Varying a nanobody against a MaoC family dehydratase

The starting design was a nanobody (VHH) that sat with all three CDR loops against a patch of strands and adjoining loops on a bacterial MaoC family dehydratase. All structures and binding outcomes described here were computed, and none was measured.

Target sequence: MGQSGLDYVKVGEVFKFSKTVGEADVTLFAGLTGDFSDTHINEQYMQEKSSLGTRIAHGALLVGYMSTVSTHSIAHIIHREGLSDFPVSGGYDRIRFLRPTFLGDTVTVSYEVTEVDREAGRSYAKQEVVNQRGELLAVGTHVMRWAGKLHTTGAA

Starting nanobody: EVQLVESGGGLVQAGGSLRLSCAASGFTFYATKMDWYRQAPGKQRVVVASITSLGVPYYSNSVKGRFTISRDNAKNTVYLQMNSLKPEDTAVYYCAAEEVDWDEAKPIYYWGQGTQVTVSS

Co-folded model of the target and the binder:
């Protein structure tokens, strides 16, 4: 049996990803997901009917960026020869959207490994999304599972 | 109980420097976003600098390049190094801890008592 990729995951490691949320990000996400809420696509509606005064990005778009950073967090591991397992996102324990994300905002997504559970084959990471003003936009906990090529006991 | 205790304020000549400290207790400091705010007489309290739990800093335009926020998680302390001080920087400076209200999906702020900074011309 090869070595578990989880052996290379270290508590306290931090990964980051940053980009500006533009028109294309919101439009493509709406098209991909089918979420065409006026909140995201109708500028006149938001100017006339909302206290926000302009369109906002989907909260779920930020979860997409969280997924990007989770991929970055294991990029140094997954191409190693002889691994006995491979990483699969296990999901998120909790996500909250704390503030709106406006088109033109630059967001920075952080991923900090907080726990490695070798018996369960999992790691946990705190994720934060902040804008260019230092405001928290979203928080969550990511679960990474390391699945073997053989069936686990609980998979039956 | 959350406690935030600021220190390091005082009177300084324009062009001088001060270093503020905020000693924190009663919460998980290393996991908490920390902020410095200031309130000049007759004005609203405004953010000056912030630092996330992961060390990502923010500065308001009025202090960018002159002030530096930092944190020492071993000492549960956040700092604000203030250089090239101007009379316009005169204010009470507050340390704040920004926690998440998971039920209401919004931030919760805890505040220190403040420390006075006075910059004379």
């Amino acid at each position: 049996m090869g070595q578990s990729g989880l052996d290379y995951v270290k508590v306290g490691e931090v990964f980051k990803f940053s980009k500006t949320v533009g028109e294309a990000d919101v439009t493509l996400f709406a098209g991909l997901t089918g979420d065409f809420s006026d909140t995201h696509i109708n500028e006149q509606y938001m100017q006339e009917k909302s206290s926000l005064g302009t369109r906002i990005a989907h909260g779920a778009l930020l979860v997409g960026y969280m997924s990007t950073v989770s991929t970055h967090s294991i990029a140094h591991i997954i191409h190693r020869e002889g691994l006995s397992d491979f990483p699969v996102s296990g999901g998120y324990d909790r996500i909250r959207f704390l503030r709106p994300t406006f088109l033109g905002d630059t967001v920075t997504v952080s991923y900090e490994v907080t726990e490695v559970d070798r018996e369960a084959g999992r790691s946990y990471a705190k994720q934060e999304v902040v804008n260019q003003r230092g405001e928290l936009l979203a928080v969550g906990t990511h679960v990474m599972r390391w699945a073997g090529k053989l069936h686990t006991t609980g998979a039956a | 109980e959350v406690q935030l205790v600021e220190s390091g304020g005082g009177l300084v000549q324009a062009g001088g420097s001060l270093r503020l400290s905020c000693a924190a207790s009663g919460f998980t400091f290393y996991a908490t976003k920390m902020d410095w705010y200031r309130q000049a007489p007759g004005k609203q309290r405004v953010v000056v600098a912030s630092i996330t739990s992961l060390g990502v800093p923010y500065y308001s335009n009025s202090v960018k390049g002159r002030f530096t926020i930092s944190r020492d998680n071993a000492k549960n302390t956040v700092y604000l190094q203030m250089n090239s001080l101007k009379p316009e920087d005169t204010a009470v400076y507050y340390c704040a801890a920004e926690e998440v209200d998971w039920d209401e999906a919004k931030p919760i702020y805890y505040w220190g008592q403040g420390t006075q900074v006075t910059v004379s011309s």

Residues are numbered sequentially along each chain, not by an antibody scheme. In CDR1, the backbone of A31 hydrogen-bonded to target K126, while K33 bonded to the backbone of target G134 and lay against L136. In CDR2, S53 hydrogen-bonded to target K126 and E128, L54 rested on target V14, S110 and E112, V56 met target K16, and Y58 covered the target loop from Q132 to G134.

In CDR3, three residues gathered around target R99: E98 formed a salt bridge, Y109 made a hydrogen bond and P107 leaned against it. Binder V100 touched target L98 and V139, and binder W102 lay across target R94, R96 and V139, with a backbone hydrogen bond to R96. Each trial changed the best design so far, called the parent, and was compared with it.

Trial 1 made the change Y30→S, and computed binding went up. Neither the tyrosine nor the serine at this CDR1 position kept a lasting contact with the target, so the contacts did not explain the gain. S30 was carried forward.

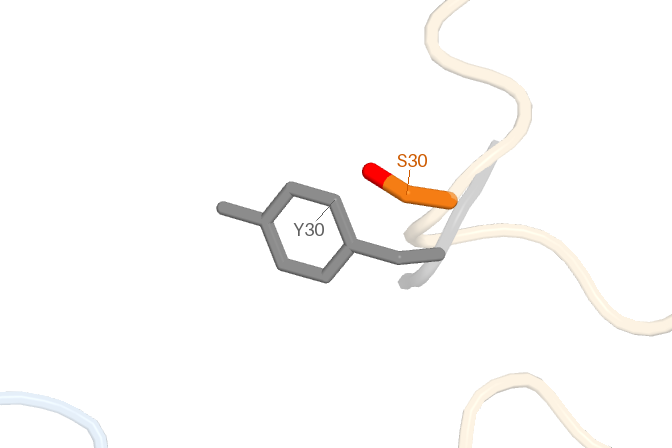
Y30→S has no target residue near enough to draw; close-ups show the old side chain in gray, the new one in orange and any target residues in blue. Here and below, any dashes link polar atoms that lie close in one sampled model; some don't hold up in repeat predictions, and the text doesn't count them.

With K33→Q in trial 2, computed binding went down. Both side chains hydrogen-bonded to the backbone of target G134. Lysine's charge or longer reach may have mattered, but the contacts left the cause open. The parent kept K33.

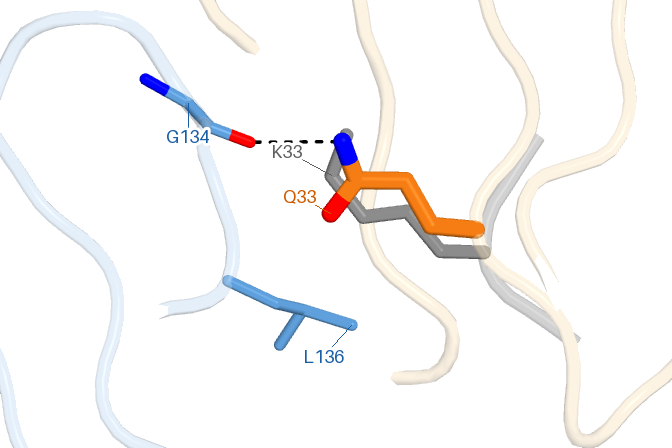
K33→Q is shown with target G134 and L136.

Trial 3 combined K33→Y + E98→M, and computed binding fell sharply. In the parent, K33 bonded to target G134 and E98 paired with target R99. The variant could not be placed reliably on the target, so its contacts were unknown. Methionine cannot form a salt bridge and tyrosine is bulkier than lysine, so either change could have contributed. Neither was kept.

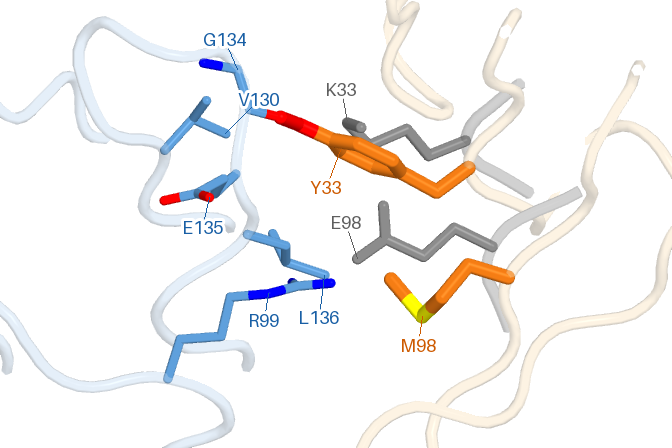
K33→Y + E98→M is shown with target R99, V130, G134, E135 and L136.

In trial 4, L54→S sent computed binding up by a large margin. The leucine in CDR2 had rested against target S110 and E112. Serine still touched E112 but also hydrogen-bonded to it, and its backbone bonded to target E128. Elsewhere, the backbone of binder S30 gained a hydrogen bond to target K126. A small hydroxyl probably suited this charged patch better than a branched hydrocarbon, and may have let both loops settle more snugly. This variant became the parent.

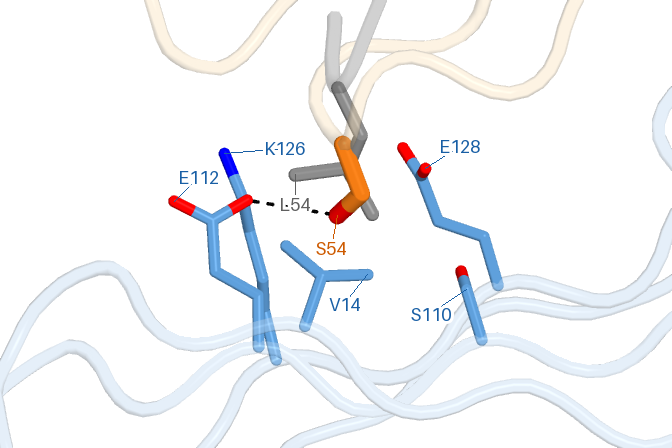
L54→S is shown with target V14, S110, E112, K126 and E128.

Trial 5 tried V100→Y, and computed binding dropped steeply. The valine in CDR3 had fitted against the hydrophobic target residues L98 and V139, whereas the tyrosine variant had no dependable predicted arrangement. The ring may have been too large for that space, and V100 stayed.

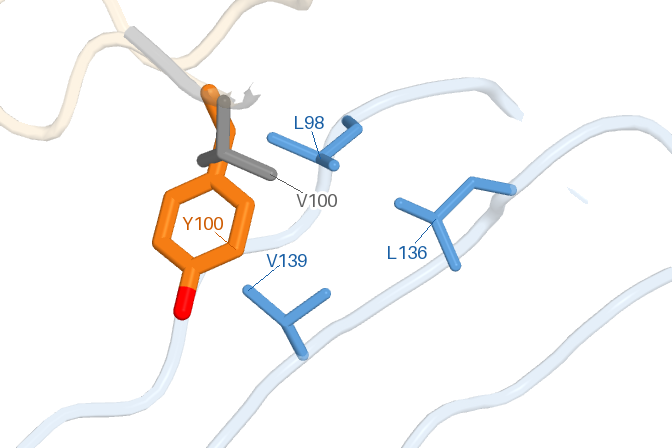
V100→Y is shown with target L98, L136 and V139.

S50→D, in trial 6, took computed binding far down. The serine in CDR2 had only grazed target G134, and aspartate did little more than brush R133 and G134. Farther away, binder S54 lost its packing against target E112, as did binder A105 against target R96. A charge in this position may have shifted how the whole nanobody sat. The change was discarded.

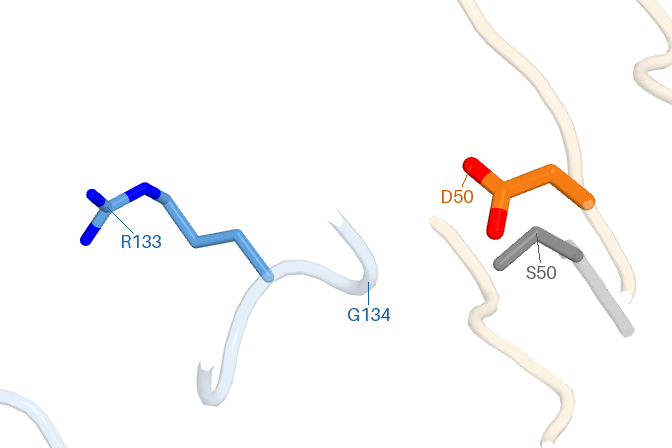
S50→D is shown with target R133 and G134.

Trial 7 introduced S53→R, with a large fall in computed binding. The serine had hydrogen-bonded to target K126 and E128, and its backbone made a further bond to E128. No trustworthy placement emerged for the arginine variant. Although arginine can pair with glutamate, it probably could not fit where serine made such short-range bonds. S53 remained.

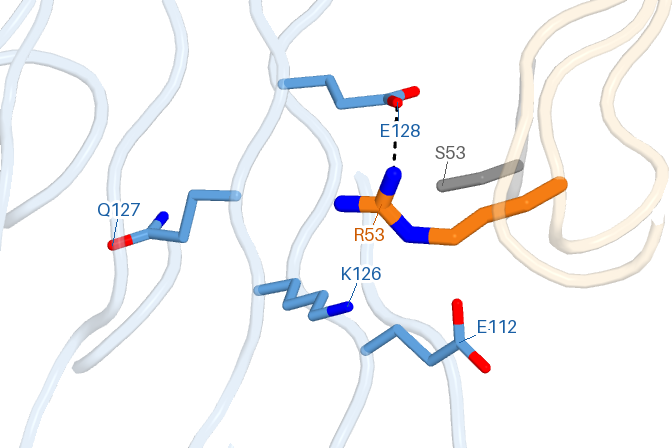
S53→R is shown with target E112, K126, Q127 and E128.

For S50→N + Y58→D in trial 8, computed binding went down heavily. The parent's S50 lay at the fringe of target G134, and its Y58 ring spread over Q132, R133 and G134. The variant's position on the target was too uncertain to read new contacts, and this trial could not divide the loss between the two changes. Both were dropped.

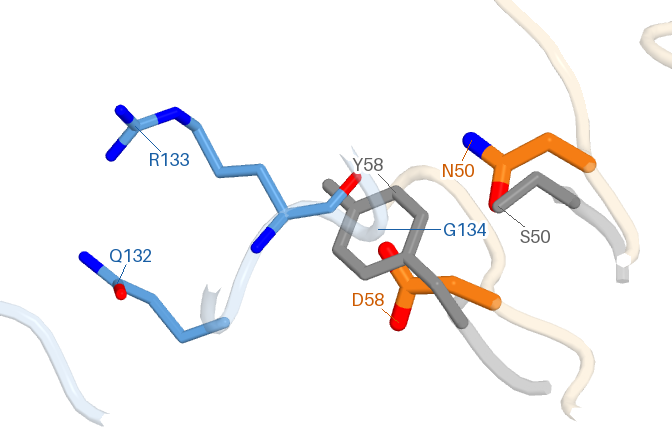
S50→N + Y58→D is shown with target Q132, R133 and G134.

Trial 9, S30→F, lowered computed binding. The hydrogen bond to target K126 came from the backbone and survived, so the contacts offered no explanation. Serine had now outranked both tyrosine and phenylalanine, which suggested that this part of CDR1 preferred a small or polar residue to an aromatic one. The parent retained S30.

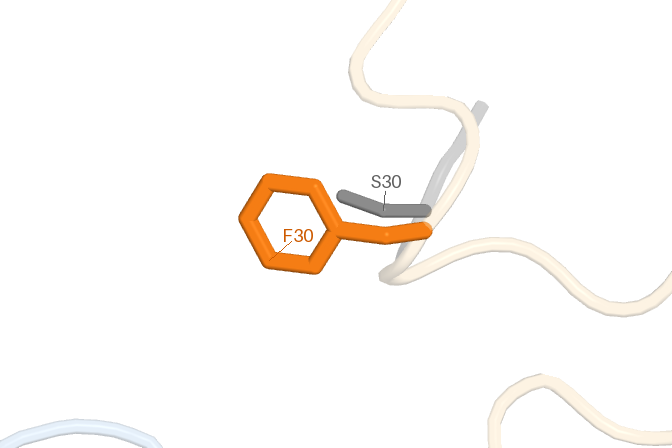
S30→F is shown with no target residue close enough to be drawn.

Trial 10 paired A31→D + P107→L, and computed binding rose. In CDR1, alanine had scarcely reached target K126, whereas aspartate formed a salt bridge with it. In CDR3, proline had leaned on target R99, while leucine lay against target L98 and L136, a natural match for a hydrophobic side chain. Either change could have supplied the gain, and both passed into the new parent.

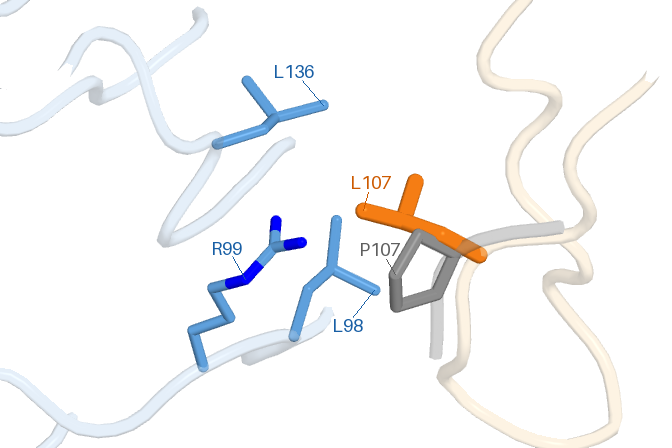
P107→L is shown with target L98, R99 and L136.

After D31→Y in trial 11, computed binding stayed about level. The salt bridge to target K126 gave way to packing against the same lysine, and binder V56 picked up a contact with target T108. The added packing may have offset the lost charge pair. The parent kept D31.

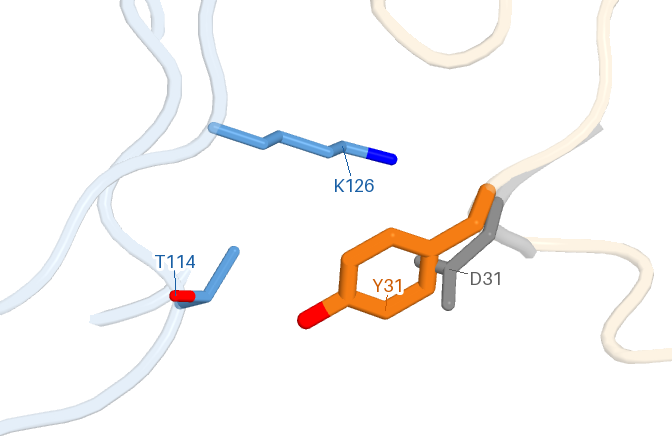
D31→Y is shown with target T114 and K126.

Trial 12 made the change T52→V, and computed binding declined. The threonine in CDR2 had hydrogen-bonded to target E128. Valine, similar in shape but lacking the hydroxyl, merely touched that glutamate, and binder S54 also lost its hydrogen bond to target E112. This pointed to the hydroxyl as part of a connected polar network. T52 was retained.

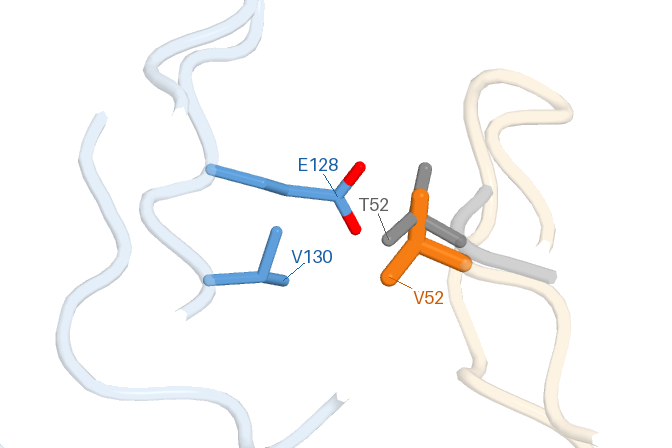
T52→V is shown with target E128 and V130.

Y58→D, made alone in trial 13, brought computed binding down. Tyrosine had spanned target Q132, R133 and G134, but aspartate reached only G134, so lost surface contact was the likely cause. The larger fall in trial 8 hinted that S50→N had done harm too, although the parents differed. Y58 stayed.

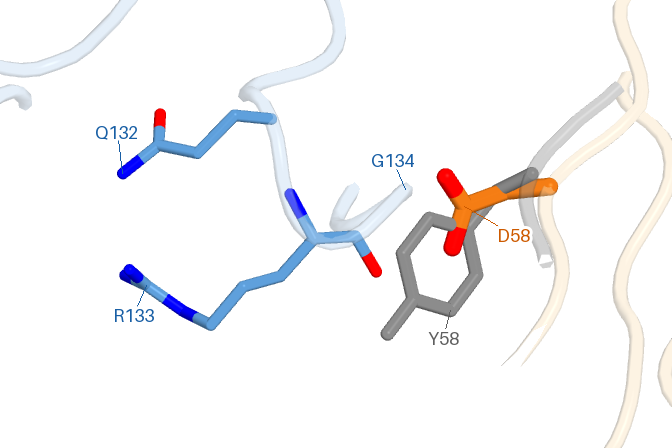
Y58→D is shown with target Q132, R133 and G134.

Trial 14 tried K106→T, and computed binding held roughly steady. Both residues at this CDR3 position made only glancing contact with target L98, so there was probably little to gain or lose. K106 was kept.

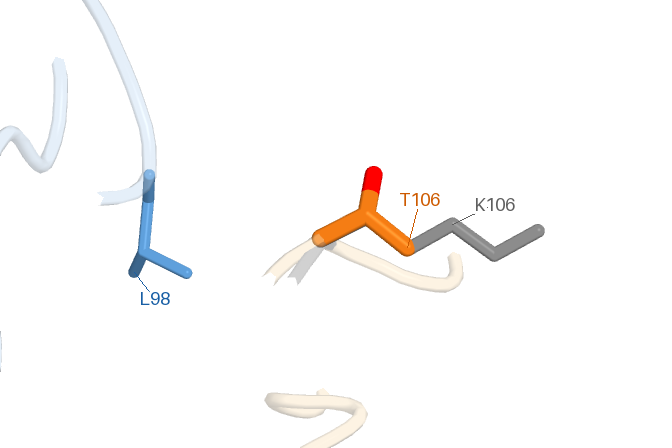
K106→T is shown with target L98.

In trial 15, D31→L left computed binding essentially unchanged, and the parent stood. Leucine lay against target K126 in place of the salt bridge. Lysine offers a hydrocarbon stem as well as a charged tip, which may be why aspartate, tyrosine and leucine served about equally. The salt bridge thus seemed replaceable, though this did not settle which change had helped in trial 10.

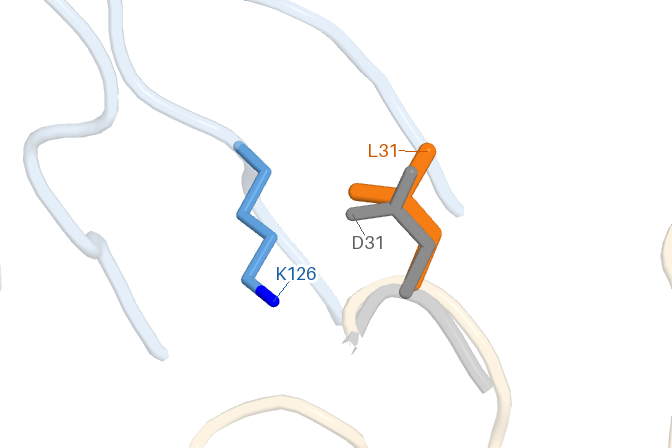
D31→L is shown with target K126.

The best design overall came from trial 10 and carried Y30→S + A31→D + L54→S + P107→L. Its computed binding was far above that of the start, and its interface was predicted with confidence.

Final nanobody: EVQLVESGGGLVQAGGSLRLSCAASGFTFSDTKMDWYRQAPGKQRVVVASITSSGVPYYSNSVKGRFTISRDNAKNTVYLQMNSLKPEDTAVYYCAAEEVDWDEAKLIYYWGQGTQVTVSS

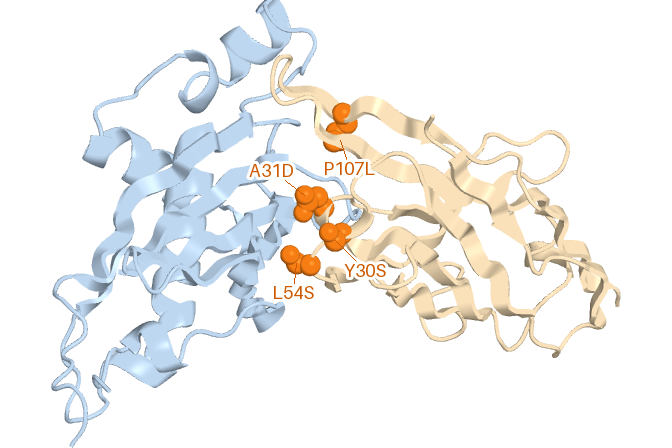
The final complex is shown with the target in pale blue, the binder in pale orange and the side chains that differ from the start as orange spheres.

Against this target, the predictions favored small hydroxyl side chains at binder positions 52, 53 and 54, bonding to the charged patch of target E112, K126 and E128. They favored aliphatic residues, binder V100 and L107, against target L98, L136 and V139, with the broad ring of binder Y58 over target Q132 to G134 and binder K33 reaching the G134 backbone. Binder W102 and Y109 engaged the target's arginines but were never varied. Serine was preferred at binder position 30, while 31 accepted either a charge pair or packing with target K126, and 106 tolerated threonine. The predictions argued against aromatic rings at 30 and 100, arginine at 53, hydrophobic residues at 52 and 54, glutamine at 33, and aspartate at 50 or 58.